Researcher: The target is a DUF2218 domain-containing protein from Maritalea.

Target sequence: MKRSTAIFKTEKGERYLGQLVKHFAHKIDAAYEGDKGYIKFEFGTVNLNADHQGLNMLIDALDQEALDRTKKVTENHLVRFAFREELESLDWEDFSFNA

Starting minibinder: MSNEELIKEIKKLFKEMEDIVDKAVEKGEPVSKEERKVLKKLMKRARKLIKKIKPDSEAVKEIIEKFKKFSRIFKRMLKVDENALELEERLKKR

Modeller: All structures and binding outcomes here are computed rather than measured.

Researcher: The first trial swaps the binder's R90K, in helix 3. What happens?

Modeller: Predicted binding is much weaker, with no reliable placement of the binder. R90 forms a salt bridge with target E33 and lies near the like-charged target K36. Lysine keeps the charge, so the contacts don't explain such a drop. The starting design remains the template, our running best.

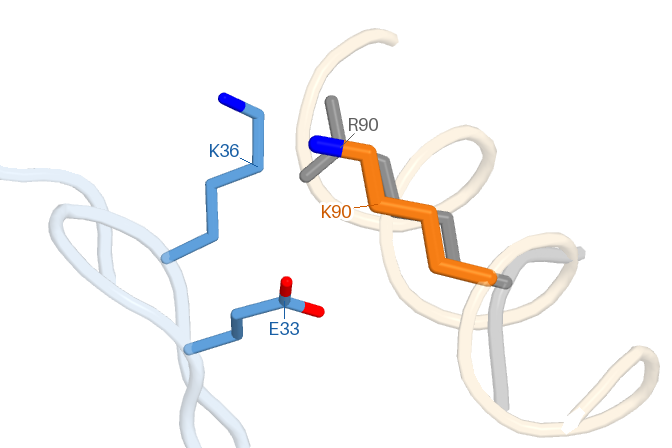
R90K beside target E33 and K36, with the old side chain gray, the new one orange and target residues blue. Dashes in these pictures mark polar contacts in a single prediction; the text follows the consensus of the predictions, so the two can differ.

Researcher: What about E18Y and V21W in helix 1, with A84N in helix 3?

Modeller: The calculation strongly disfavors them and finds no convincing pose. In the template, E18 grazes target F97, V21 rests against it, and A84 meets target N47. Larger side chains may crowd these spots, but no swap is tested alone.

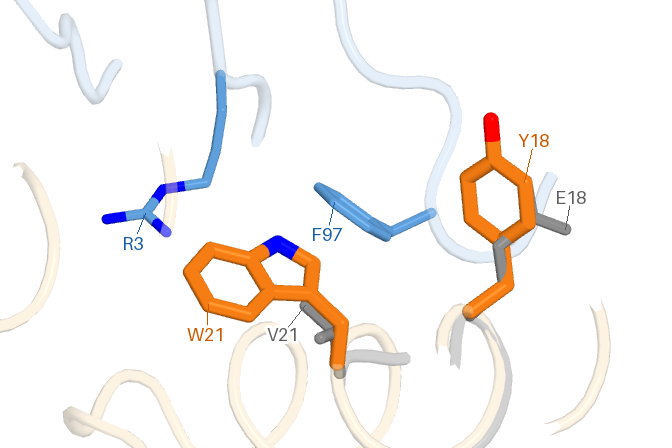
E18Y and V21W, laid onto the earlier pose, with target R3 and F97.

Researcher: And V21T, M77N and V80A?

Modeller: They come out behind in the prediction. T21 shifts from target F97 to R3 and F95. In helix 3, N77 only brushes the target's R3, L58 and F95, where methionine packs, while A80 keeps target L58 but loses N47 and N56. Thinner packing on the strands is a plausible cost.

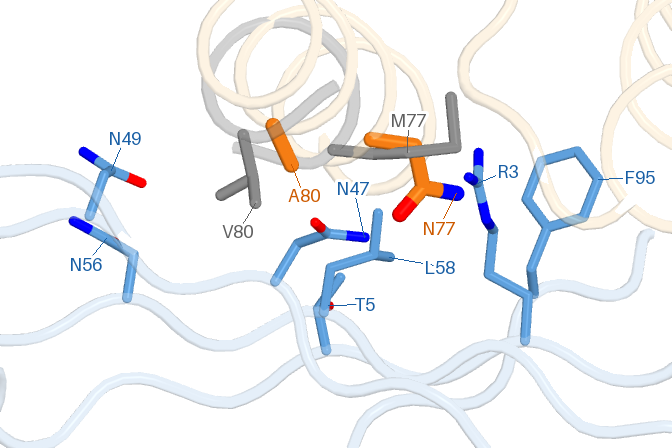
M77N and V80A with target R3, N47, N56, L58 and F95.

Researcher: How does L91E fare?

Modeller: It is predicted to be highly deleterious, leaving the pose uncertain. L91, late in helix 3, lies against target Y38. A charged carboxylate is probably a poor substitute for leucine against that aromatic ring.

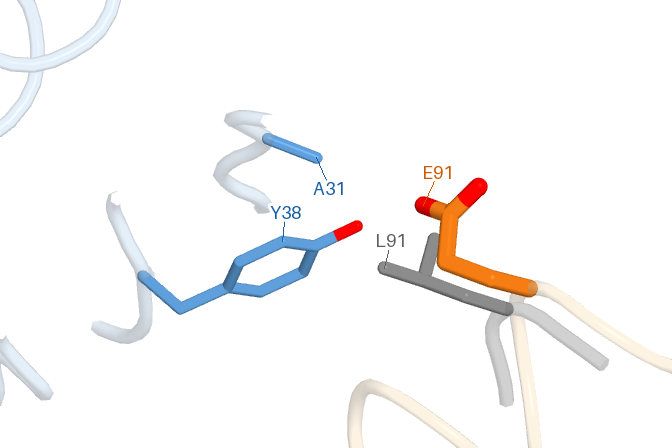
L91E with target A31 and Y38.

Researcher: Next, E26D with R76V?

Modeller: Predicted binding weakens sharply, and no dependable pose emerges. E26 in helix 1 has no consistent target contact, whereas R76 in helix 3 stretches across target T5, A6, I7 and N56. Losing that reach is the likelier cause, though the swaps aren't separated.

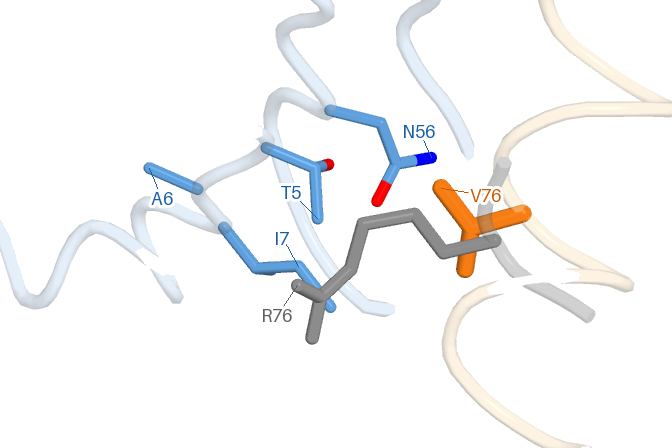
R76V with target T5, A6, I7 and N56.

Researcher: What does V25T do in helix 1?

Modeller: The calculation disfavors it. Valine nestles against target M1 and F97; threonine holds neither, and the binder's L91 also loses target Y38. The two are similar in size, which suggests the hydroxyl doesn't suit this nonpolar patch.

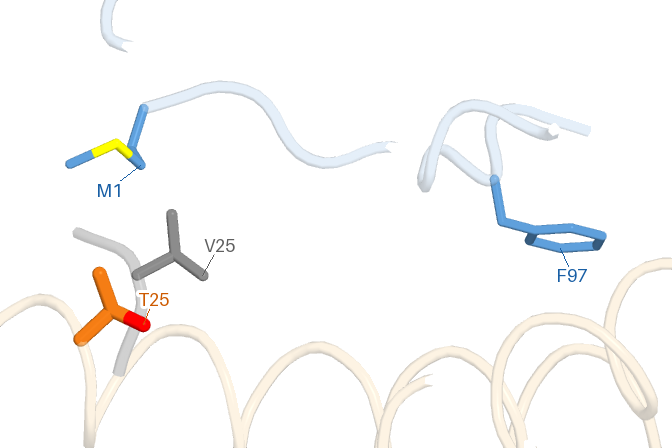
V25T with target M1 and F97.

Researcher: And D22R, in the same helix?

Modeller: It is predicted to strengthen binding and joins the template. Aspartate touches target F97 and N98 and hydrogen-bonds to the N98 backbone; arginine keeps only F97. Its long, flat-tipped side chain might suit the ring, but the contacts alone don't account for the gain.

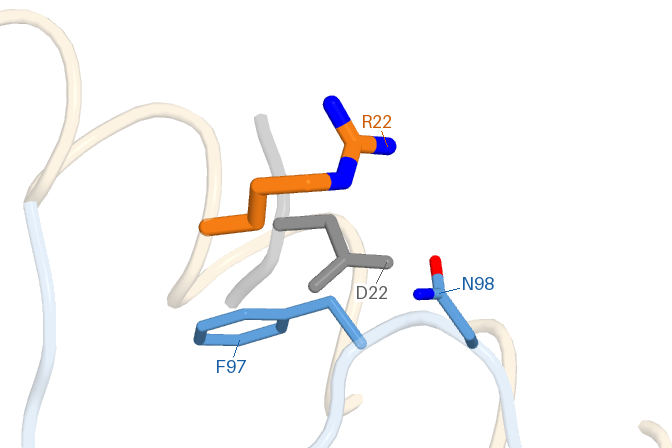
D22R with target F97 and N98.

Researcher: Now R22A, D81Q and R90K together?

Modeller: Predicted binding is weaker. A22 loses target F97, and in helix 3, Q81 replaces a salt bridge to target R3 with a hydrogen bond. Either could matter. K90 does pair with target E33 here, so lysine can make that bridge.

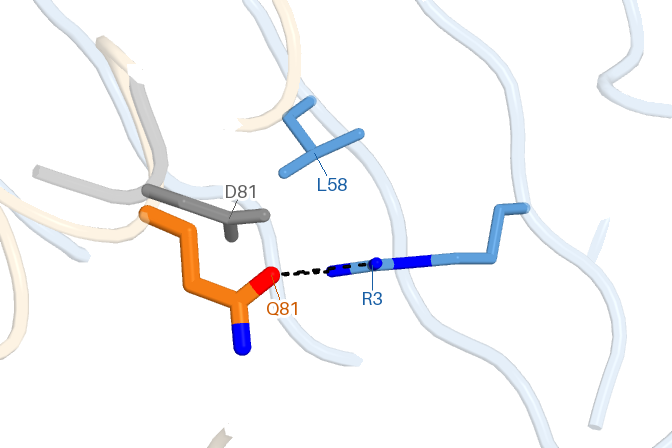
D81Q with target R3 and L58.

Researcher: What about I73F in helix 3?

Modeller: It comes out behind in the prediction. Isoleucine sits against target E93, and phenylalanine adds target T5 and F95. However, the binder's K69 loses its salt bridge to target E93, and its R76 loses target A6. The bulky ring may displace its neighbours.

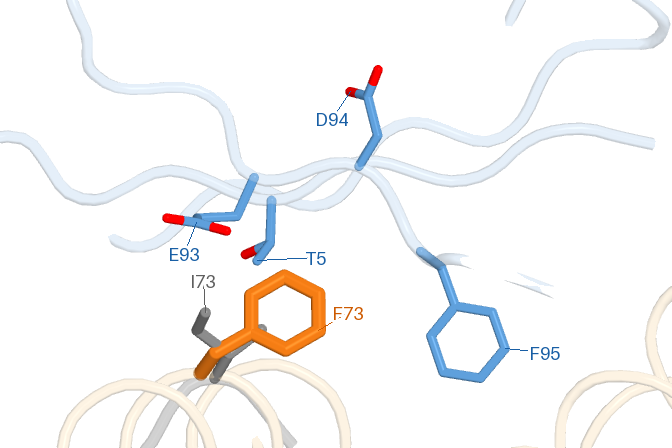
I73F with target T5, E93, D94 and F95.

Researcher: And R22H, R76L and D81S?

Modeller: This set is predicted to weaken binding greatly. H22 lets go of target F97. L76 retains target T5 and N56 but not A6 or I7. S81 gives up the salt bridge to target R3 and just skims target L58. The blame can't be divided among them.

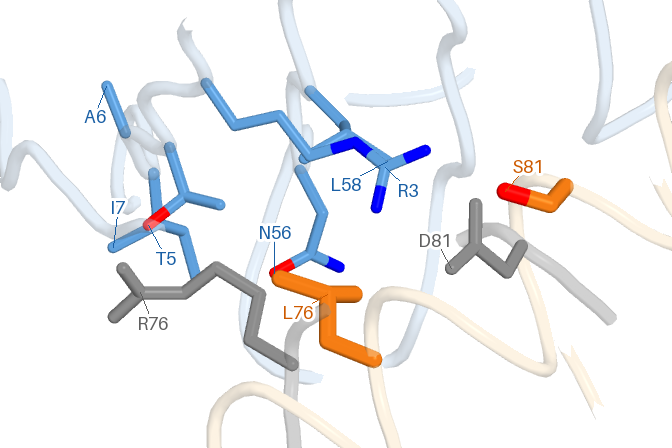
R76L and D81S with target R3, T5, A6, I7, N56 and L58.

Researcher: What happens with D81N alone?

Modeller: It is strongly disfavored by the calculation, with no trustworthy pose. Asparagine has nearly aspartate's shape but no charge, which points to the salt bridge with target R3 as important. The glutamine and serine variants fit that reading.

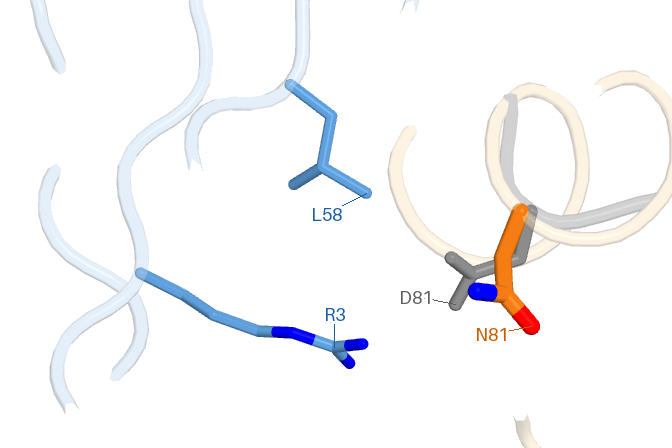
D81N with target R3 and L58.

Researcher: How about K79E and A84M, both in helix 3?

Modeller: They fall far behind in the prediction, and the binder finds no settled position. K79 pairs with target D51, which glutamate would be expected to repel. Methionine may also be too big where A84 meets target N47.

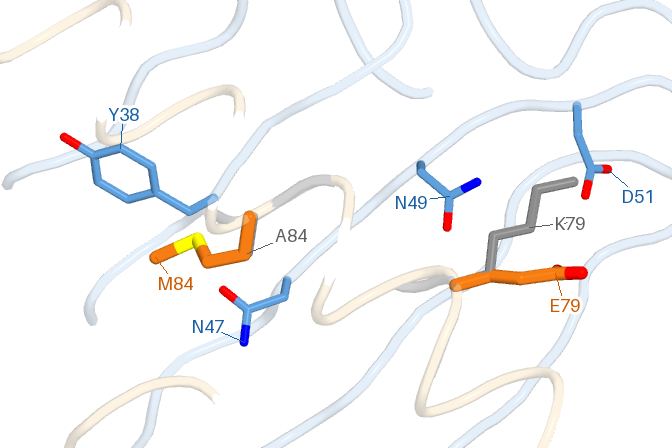
K79E and A84M with target Y38, N47, N49 and D51.

Researcher: Next, the binder's K33E with N83A?

Modeller: The pair is predicted to be beneficial, and both enter the template. Binder position 33, in helix 2, has no lasting target contact either way. In helix 3, A83 still sits against target K36 and N49 without asparagine's hydrogen bonds, so those appear dispensable. The binder's R90 regains its salt bridge to target E33, though neither swap can be credited individually.

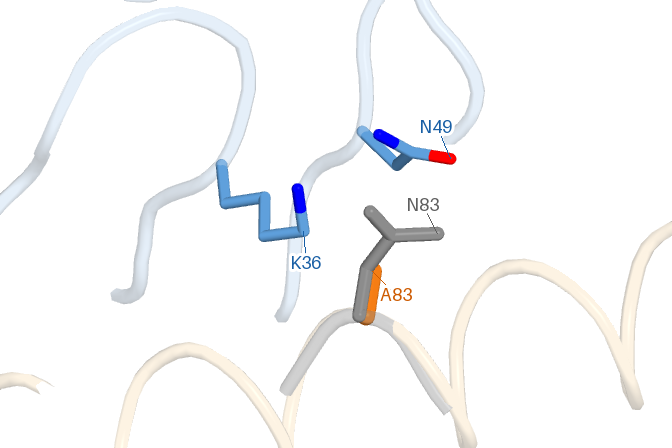
N83A with target K36 and N49.

Researcher: And G28K, K66R and M77T?

Modeller: Predicted binding is much stronger, so all three are carried forward. In a binder loop, G28 hardly reaches target M1, whereas K28 hydrogen-bonds through its backbone to target K40 and also bonds to the backbone of target F41 and E42. In helix 3, R66 packs against target F97 and bonds to the N98 backbone, where lysine had no stable contact. T77 keeps target L58 and F95 but releases R3. New anchors on two target loops may explain the gain, but no swap is isolated.

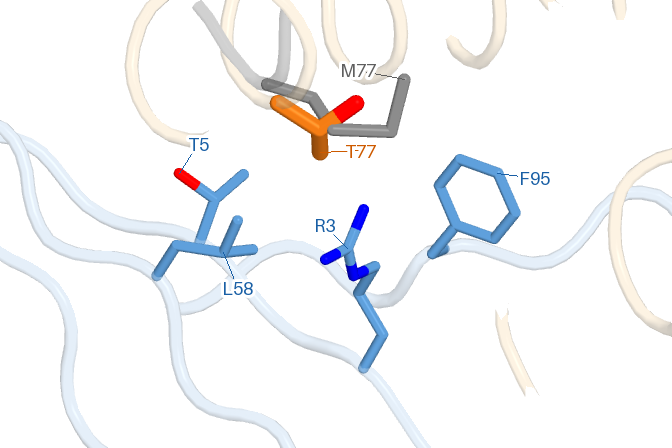
M77T with target R3, T5, L58 and F95.

Researcher: What about K11F in helix 1, with V31D and R94Y in loops?

Modeller: The calculation disfavors them heavily. F11 packs against target F97 and A99, which lysine only grazes, and D31 turns a glancing contact with target R3 into a salt bridge. But Y94 loses arginine's bridge to target E33, and the binder's K28 loses its bonds to target K40 and F41. Those losses may outweigh the gains.

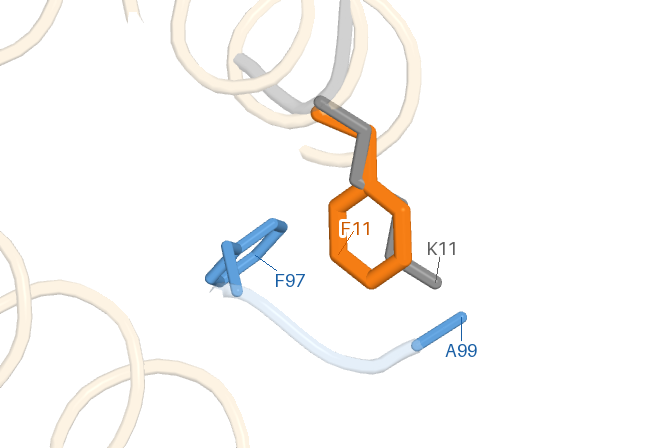
K11F with target F97 and A99, the old binder laid onto the new pose.

Researcher: And E18K with R76V?

Modeller: They are predicted to be very deleterious. Binder residue 18 leaves target M1 for F95 and the A99 backbone, and other helix 1 contacts rearrange. V76 still touches target T5 and I7 but cannot keep arginine's salt bridge to target E93. Every variant replacing R76 falls far behind, although each carries other swaps.

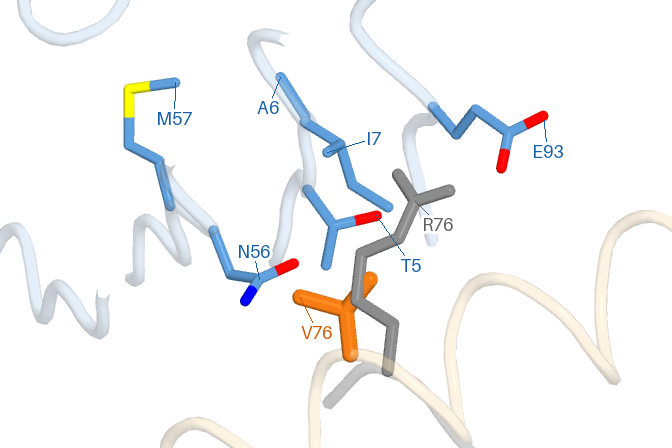
R76V with target T5, A6, I7, N56 and E93.

Researcher: Which design is best overall?

Modeller: The template carrying D22R, G28K, K33E, K66R, M77T and N83A. Its predicted binding is much stronger than the start's, and its modelled interface is confident.

Final sequence: MSNEELIKEIKKLFKEMEDIVRKAVEKKEPVSEEERKVLKKLMKRARKLIKKIKPDSEAVKEIIERFKKFSRIFKRTLKVDEAALELEERLKKR

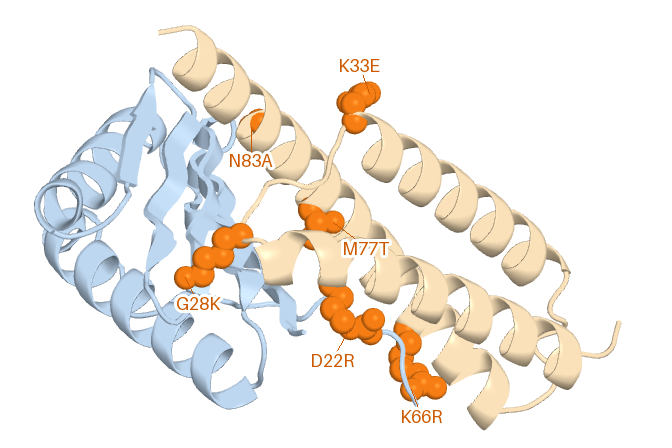
The final complex, with the target pale blue, the binder pale orange and side chains that differ from the start as orange spheres.

Researcher: So what does this target want from a binder?

Modeller: The predictions favor helix 3 lying across the target's strands with matched charges: binder D81 to target R3, K79 to D51, R76 to E93, and R90 and R94 to E33. Nonpolar contacts accompany these: binder V80 on target L58, L91 on Y38, V25 on M1, and F14, F70 and I73 around F95. As groups, they also favor K28, R66 and T77, and A83 with an acid at binder position 33. Arginine is preferred to aspartate at 22.

Single swaps argue against neutralizing D81, adding polarity at 25 or 91, an aromatic ring at 73, and lysine at 90. Combined swaps suggest, less firmly, avoiding shorter side chains at 76 or 80, an acid at 79, and bulk at 84.